The starting design is a 126-residue nanobody (VHH) that sits against its target, a DUF4440 domain-containing protein from the Bacteroidota/Chlorobiota group, using its framework as well as CDR2 and CDR3. All structures and binding effects here are inferred by computation, not measured.

Target sequence: MHRLWILVLLFACNTAPATSPDEEKKIITEISSARAKAFNEGNASGIAFHFTDDAKLMAPGKPAQTGKAAVQAYYQSIFDEYSTQLESHYEEVEVSGSLAYGRGFAKVTLVPKKGGAPITSTAKYLNILKKQADGTWKTTHDIWNDN

Starting nanobody: EVQLVESGGGLVQPGGSLRLSCAASGRTISKLSMAWFRQAPGQEREFVAGIRSSGGSTLYADSVRGRFTNSRDNSKNTLYLQMNSLRAEDTAVYYCAAGDPKFGFSLPLPGNYAYWGQGTLVTVSS

Here is the predicted structure of the unmutated complex.
């Protein structure tokens, strides 16, 4: 009488990563590029699209602002007064499960729509991102300060 | 309520220097973001330099970077603009502005400033 010992493997974890960490880093880098494009088009809603509903925008010299509407209003107030040019990139991106961060550099030139000298600044920034239930990545925290 | 009074304007030759002062009363400037704007005849008011309430970071218009220095003295409740290597295109009325940063604030945006001085004239001419 041989007893059947095959019934021990009934439960495998049925969740496998949909993408590799290197593929996830590429997706996050493309978010940075899409945000820069929206910034350069003066598209505040296109920027806010990349944020969660409860995201924190932490601009220099003011309290954190919460939510997509606050993000959109912040960038819209700039675009109402200025044409904008952003050069930005992540210097490092790390992914751990459903959380990621990107640390980077930005150079922003603001050109007054009504005339006057451009204003150029550089900043260092950190984004925290979270993978959403639909598999997309959204920014939960955005902090920067000037160089 | 904050009152701002600019002084130190005048006539200067190209390459010369001036120091503008903005004396504040009513509130301490250490808790305010402050800026200098200027307006030449027939032009819109433009941003020159701004300083945040915390950290003391200063942002400059590209045309003045390296020539102008924005600073504050909290003990005198006064904002200063040191203007070196002056050029004819620096001729303008210079305004001091102050705003409360707790409501969201971008230094170059004139609509973010609740308090304005009456201005001081700078003329750069040979």
């Amino acid at each position: 009488m041989h007893r059947l010992w095959i019934l021990v493997l009934l439960f495998a974890c049925n969740t496998a990563p949909a993408t590799s960490p290197d593929e996830e880093k590429k997706i996050i880098t493309e978010i940075s590029s899409a945000r820069a494009k929206a910034f350069n088009e003066g598209n505040a809603s296109g920027i806010a699209f990349h944020f969660t509903d409860d995201a924190k925008l932490m601009a220099p010299g003011k309290p954190a602002q919460t939510g997509k509407a606050a993000v959109q209003a912040y960038y819209q107030s700039i675009f109402d007064e200025y044409s904008t040019q952003l050069e930005s990139h992540y210097e490092e991106v790390e992914v751990s499960g459903s959380l990621a961060y990107g640390r980077g550099f930005a150079k922003v030139t603001l050109v007054p729509k009504k005339g006057g000298a451009p204003i150029t600044s550089t900043a260092k920034y950190l984004n925290i991102l979270k993978k959403q239930a639909d598999g997309t990545w959204k920014t939960t925290h955005d902090i920067w300060n000037d160089n | 309520e904050v009152q701002l009074v600019e002084s130190g304007g005048g006539l200067v030759q190209p390459g010369g220097s001036l120091r503008l002062s903005c004396a504040a009363s009513g509130r301490t400037i250490s808790k305010l973001s402050m800026a200098w704007f200027r307006q030449a005849p027939g032009q819109e008011r433009e941003f020159v330099a701004g300083i945040r309430s915390s950290g003391g970071s200063t942002l400059y218009a590209d045309s003045v970077r390296g020539r102008f220095t924005n600073s504050r003295d909290n003990s005198k409740n006064t904002l200063y603009l040191q203007m070196n290597s002056l050029r004819a295109e620096d001729t303008a009325v210079y305004y001091c502005a102050a705003g409360d940063p707790k409501f969201g604030f971008s230094l170059p945006l004139p609509g973010n400033y609740a308090y304005w001085g009456q201005g001081t004239l700078v003329t750069v001419s040979s």

Numbering is sequential along each chain, with no antibody scheme. The framework lies along target residues 114 to 120: binder Glu44 meets Lys114, Glu46 meets Gly116 and Ala117, and Asp62 and Arg65 hydrogen-bond to Thr120. Binder Phe47, Leu59 and Pro108 gather around target Ile119. In CDR2, Arg52 forms a salt bridge with target Asp146, and in CDR3, Leu109 rests on target Ser77, Ile78, Glu81 and Tyr82. Each mutant is made from, and compared with, the best design so far, called the baseline.

Mutant 1 is F103D, at a CDR3 phenylalanine with no lasting target contact. Predicted binding is greatly improved, and this becomes the baseline. Asp103 forms a salt bridge with target Lys62 and a hydrogen bond with target Tyr74. Binder Phe105 settles against target Tyr74 and Ile78 and takes over from Pro108 in making a backbone hydrogen bond to target Tyr82, while contacts with target Lys114 and Ser77 drop away. The gain probably comes from trading an idle aromatic ring for a carboxylate with polar partners in reach.

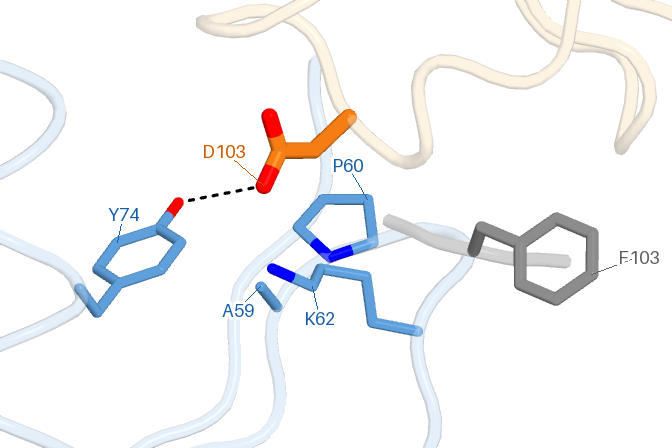
F103D near target Pro60, Lys62 and Tyr74 (blue), with the old binder laid onto the new pose, the old side chain gray and the new one orange. These views use one predicted model apiece and draw its polar contacts as dashes; the text follows the consensus of the predictions, so the two can differ.

Mutant 2, L109R, replaces the CDR3 leucine that now rests on target Glu81 and Tyr82. The change is predicted to be damaging and is not kept. Arg109 lies against the same residues without forming a salt bridge. A flexible, charged side chain may cover this surface less well than a compact hydrophobic one.

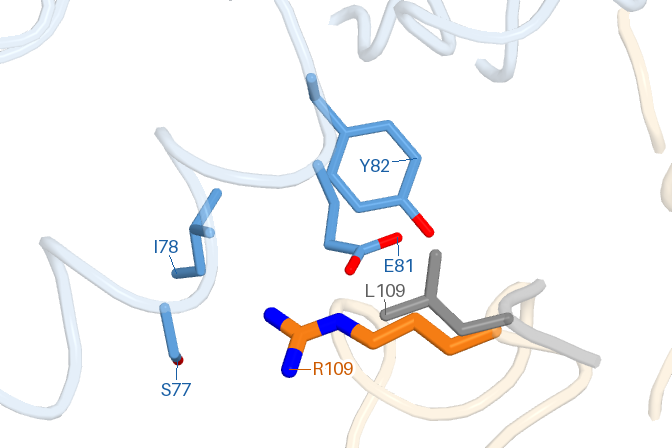
L109R beside target Ser77, Ile78, Glu81 and Tyr82.

Mutant 3 is S57T in CDR2, where the serine only grazes target Asp146 and Asn147. Predicted binding is reduced, so the baseline stands. Thr57 is just as peripheral. Elsewhere, binder Glu44 and Leu59 gain contacts with target Lys114 and Ser121, respectively, and the hydrogen bond to target Tyr82 passes from Phe105 back to Pro108. These contacts do not explain the loss.

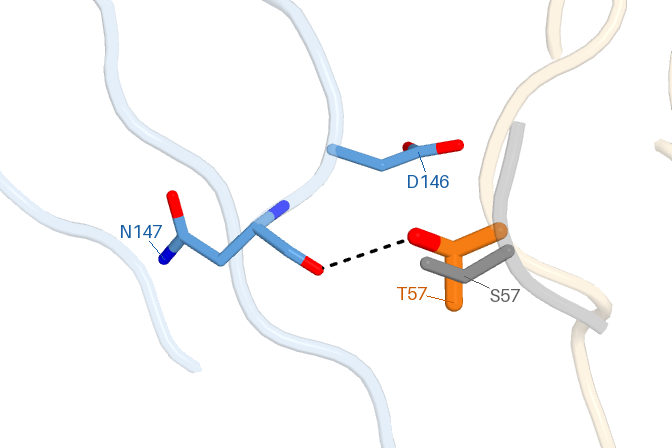
S57T with target Asp146 and Asn147.

Mutant 4, P108I, changes the CDR3 proline that sits against target Ile119. Predicted binding is sharply reduced, and the proline stays. The mutant has no reliable modelled placement, so new contacts cannot be read. Proline restricts the backbone and may help hold this version of the loop in shape.

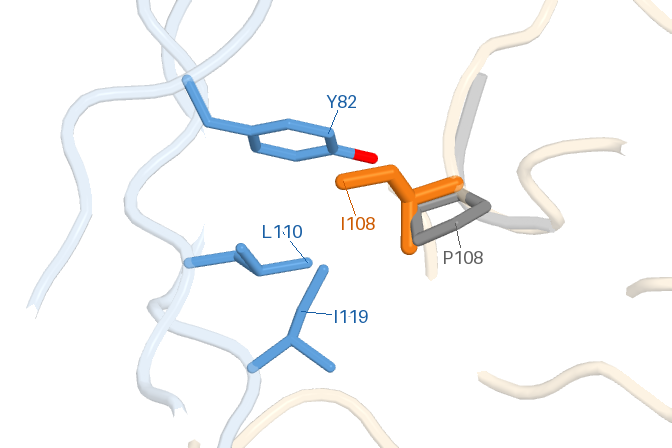
P108I laid onto the earlier design's pose, with target Tyr82, Leu110 and Ile119.

Mutant 5 combines P108I and L109R, replacing the proline on target Ile119 and the leucine on target Glu81 and Tyr82. The pair is predicted to be severely damaging and is dropped. Ile108 touches target Tyr82, Leu110 and Ile119, while Arg109 keeps the leucine's partners and adds a salt bridge to target Glu81 and a hydrogen bond to the backbone of target Ser77. Binder Phe105 loses its hydrogen bond to Tyr82. The added contacts may come at the cost of a less favorable loop shape.

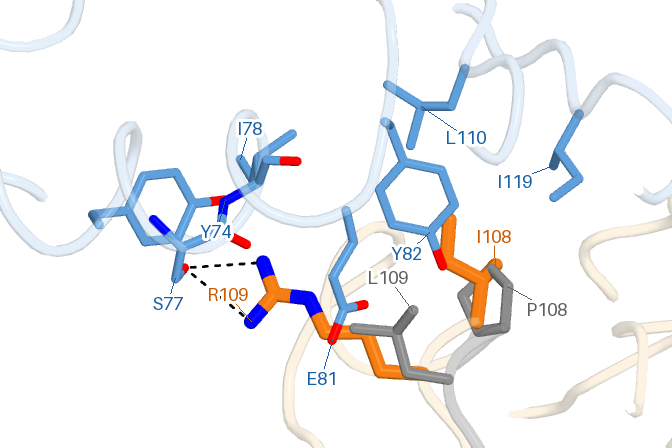
P108I and L109R among target Ser77, Glu81, Tyr82, Leu110 and Ile119.

Mutant 6 changes two CDR3 prolines, P101G and P108I. Pro101 has no regular partner on the target, and Pro108 touches target Ile119. Predicted binding is greatly reduced, and neither change is kept. The model cannot place this binder with confidence. Removing both prolines may loosen the loop, but P108I alone already brings a large loss, so the glycine's role is unclear.

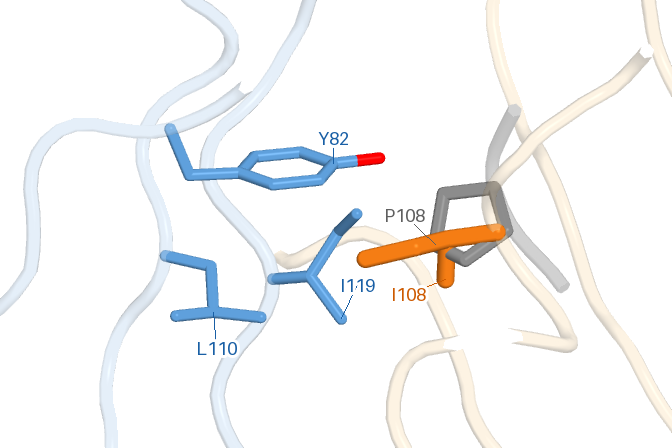
The P108I change of this mutant, with target Tyr82, Leu110 and Ile119.

Mutant 7 is L109K, at the leucine lying on target Glu81 and Tyr82. With lysine there, predicted binding is reduced, and the baseline holds. Lys109 makes a salt bridge with Glu81 but no longer touches Tyr82. An ion pair that competes with water apparently does not repay the lost hydrophobic contact.

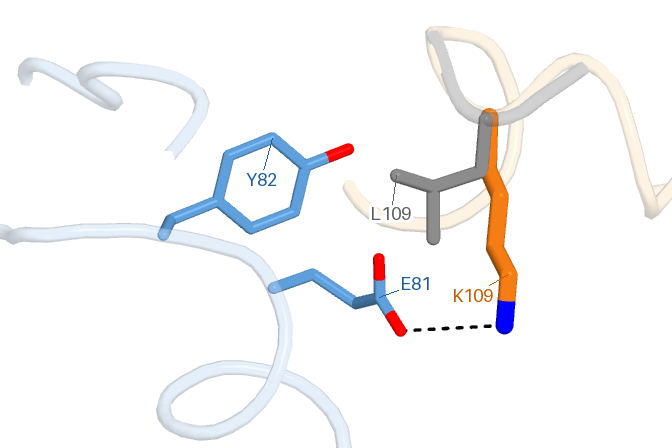
L109K next to target Glu81 and Tyr82.

Mutant 8 pairs S106D with P108I in CDR3. Ser106 makes no persistent target contact, while Pro108 leans on target Ile119. Together the changes are predicted to be strongly damaging, and the mutant is set aside. Asp106 forms a salt bridge with target Lys62, and binder Glu44 regains target Lys114. Ile108 touches target Tyr82, Leu110 and Ile119, and its backbone takes the Tyr82 hydrogen bond from binder Phe105. Given its effect alone, the isoleucine is the likelier cause.

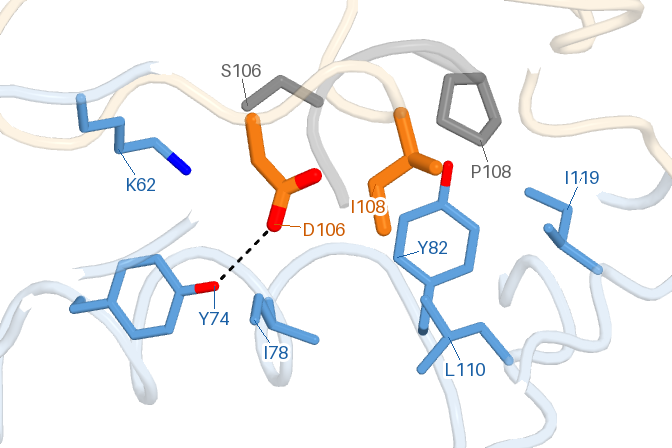
S106D and P108I with target Lys62, Tyr82, Leu110 and Ile119.

Mutant 9, P108V, puts a branched side chain smaller than isoleucine where the proline meets target Ile119. Predicted binding is greatly reduced, leaving the baseline as it is. No dependable pose emerges. The extra length of isoleucine therefore seems insufficient to explain the earlier losses, and with these neighbors the loop may rely on proline's geometry.

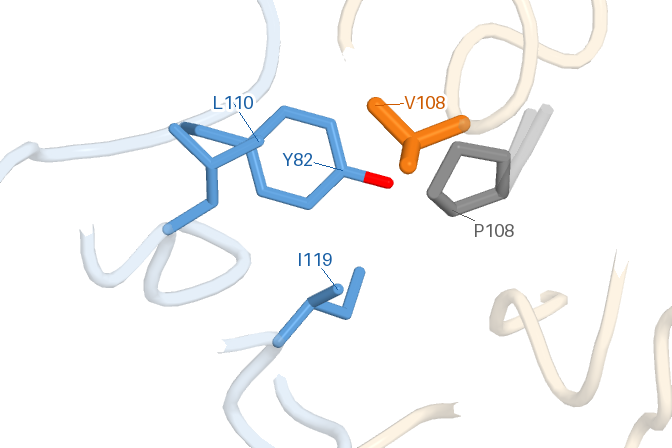
P108V facing target Tyr82, Leu110 and Ile119.

Mutant 10 carries S54G and P108I. Ser54 in CDR2 just brushes target Gly61, and Pro108 contacts target Ile119. This combination is predicted to be highly damaging and is discarded. Its position on the target is too uncertain to assign contacts. The result resembles P108I alone and says little about the glycine.

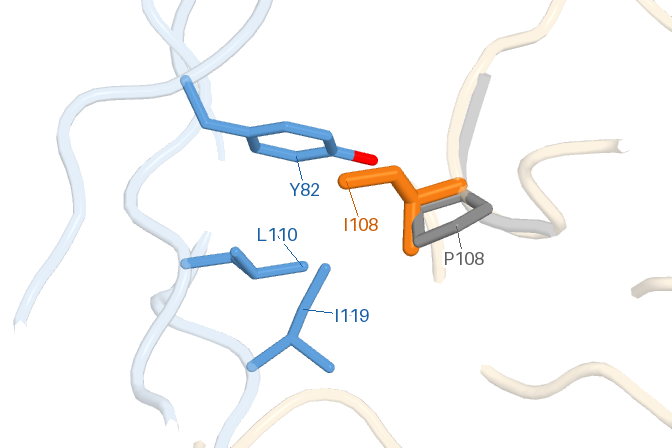
The P108I change of this mutant, laid onto the earlier design's pose beside target Tyr82, Leu110 and Ile119.

Mutant 11, L109A, trims the leucine on target Glu81 and Tyr82 to a methyl group. Predicted binding is sharply reduced, so the change is not kept. Ala109 scarcely reaches Tyr82, and binder Phe105 loses its hydrogen bond to that residue, although binder Arg52 gains contact with target Pro60. Position 109 seems to need more bulk than alanine supplies.

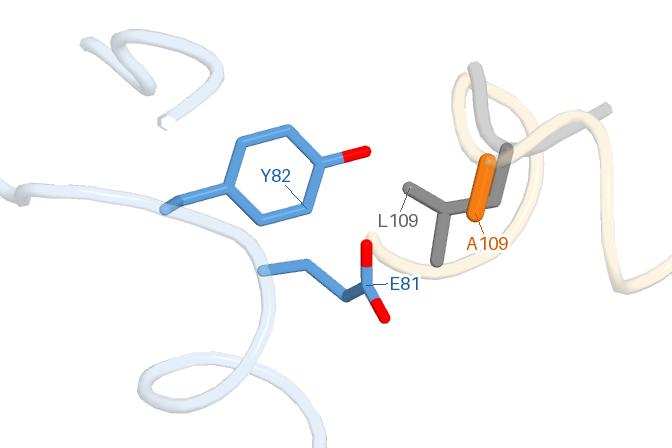
L109A with target Glu81 and Tyr82.

Mutant 12 is P108S, a small polar residue in place of the proline on target Ile119. The change is predicted to be severely damaging, and the baseline stays. The model finds no trustworthy arrangement of the two chains. Serine offers neither proline's rigidity nor its nonpolar surface, and either could matter.

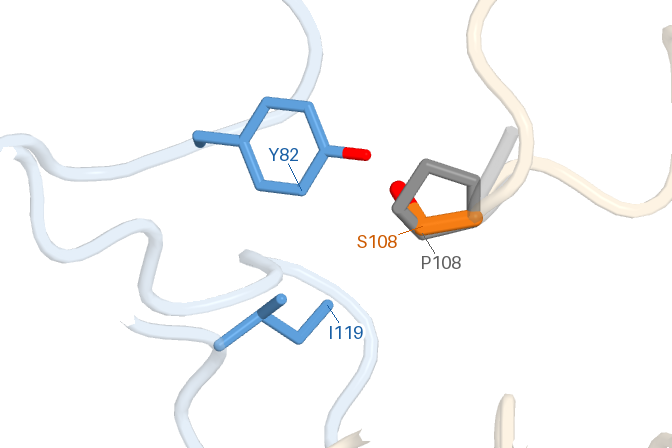
P108S laid onto the earlier design's pose, near target Tyr82 and Ile119.

Mutant 13 joins F105Y to P108I. Binder Phe105 rests on target Tyr74, Ile78 and Leu110 and makes a backbone hydrogen bond to target Tyr82, while Pro108 meets target Ile119. Predicted binding is greatly reduced, and both changes are dropped. The binding pose is unresolved. P108I could account for the loss by itself, so the added hydroxyl cannot be judged.

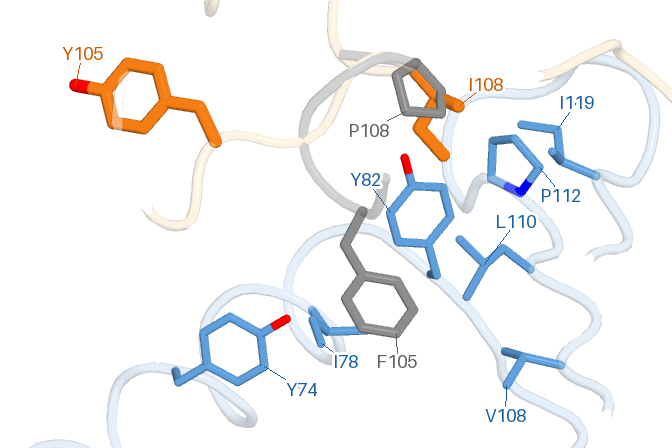
F105Y and P108I laid onto the earlier design's pose, with target Tyr74, Ile78, Tyr82, Leu110 and Ile119.

Mutant 14 is S106D alone, at the CDR3 serine that lacks a consistent target partner. The change is predicted to be advantageous and joins F103D in the baseline. Asp106 forms a salt bridge with target Lys62, with no contacts lost elsewhere. Added negative charge near that lysine is the likely benefit, which supports blaming the isoleucine in mutant 8.

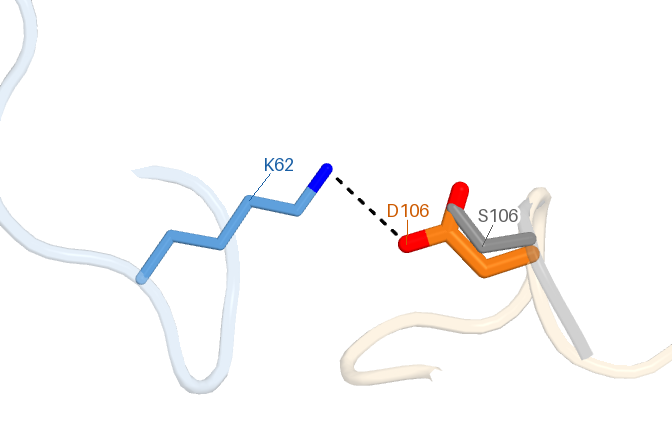
S106D beside target Lys62.

Mutant 15 combines P108V and L109V. In the current baseline, Pro108 touches target Tyr82 and Ile119, and Leu109 touches target Glu81 and Tyr82. Predicted binding is improved, and both changes are carried forward.

The pose shifts. Val108 lies against target Tyr82, Leu110 and Ile119, with a backbone hydrogen bond to Tyr82, and Val109 moves onto Ser77 and Ile78 of the target helix. Binder Glu44, Arg52 and Ser53 pick up target Lys114, Pro60 and Gly61, respectively. Binder Lys102 leaves target Lys62, and Asp103 loses both its salt bridge to that lysine and its contact with Pro60. Since P108V alone is predicted to be severely damaging, the shorter neighbor at 109 may let the loop reseat. However, L109V is untested alone and Asp106 is also present now, so no single change can take the credit.

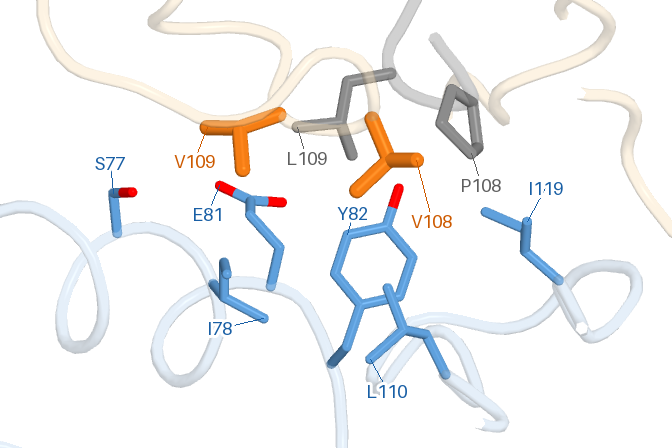
P108V and L109V with target Ser77, Ile78, Glu81, Tyr82, Leu110 and Ile119.

Mutant 16 carries S53W and P101T. Ser53 in CDR2 hydrogen-bonds to the backbone of target Gly61, and Pro101 in CDR3 now rests on target Lys62 and makes a backbone hydrogen bond to it. Predicted binding is greatly reduced, and the baseline stands. Both new residues merely skim Gly61. Binder Arg52 and Lys102 lose target Pro60 and Pro63, and Phe105 loses a backbone hydrogen bond to Lys62. Phe105 does gain target Ile78 and Val108, and binder Asp106 forms a salt bridge with Lys62. A poorer fit along this target loop probably outweighs those gains, though the two changes cannot be separated.

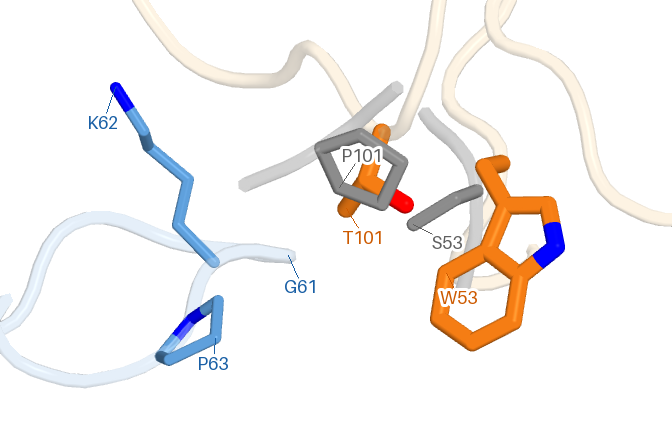
S53W and P101T near target Gly61, Lys62 and Pro63.

The best design overall is mutant 15, carrying F103D, S106D, P108V and L109V. Its predicted binding is greatly improved over the start, and its interface is modelled with confidence.

Final nanobody: EVQLVESGGGLVQPGGSLRLSCAASGRTISKLSMAWFRQAPGQEREFVAGIRSSGGSTLYADSVRGRFTNSRDNSKNTLYLQMNSLRAEDTAVYYCAAGDPKDGFDLVVPGNYAYWGQGTLVTVSS

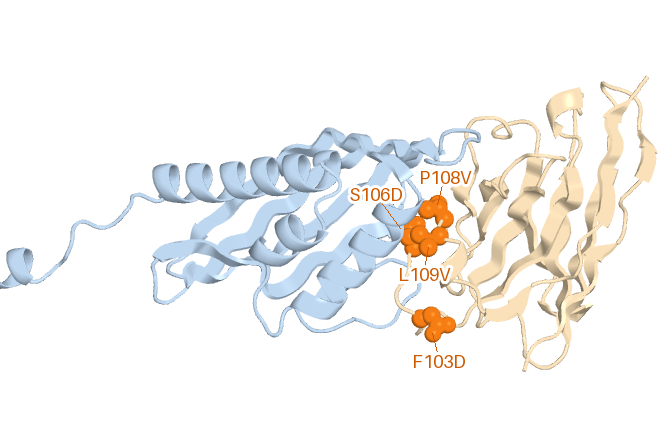
The whole final complex, with the target pale blue, the binder pale orange and the side chains that differ from the start as orange spheres.

The predictions favor a binder that engages three parts of this target. Along target residues 114 to 120, binder Phe47 and Leu59 supply hydrophobic cover for Ile119, while Glu46, Asp62 and Arg65 hydrogen-bond to the target backbone. These residues, like Arg52 with its salt bridge to target Asp146, appear in both the starting and final interfaces, but alternatives are untested.

Around target Lys62 and Tyr74, the predictions favor aspartate at binder positions 103 and 106. Each enters by forming a salt bridge with Lys62. In the final pose, however, that lysine is held by hydrogen bonds from binder Asn112 and the backbones of residues 101, 103 and 105, and Asp106 hydrogen-bonds to Tyr74. Binder Ser53 and Pro101 also meet this target loop, and replacing them together with tryptophan and threonine is disfavored.

On the surface formed by target Ser77, Ile78, Tyr82, Leu110 and Ile119, the predictions favor a matched pair of nonpolar residues at binder positions 108 and 109: proline with leucine or, better with both aspartates present, two valines. They argue against alanine or a long, positively charged side chain at 109, against isoleucine at 108 in every combination tried, and against swapping Pro108 alone for valine or serine. The fit of the whole loop appears to count for more here than any added contact.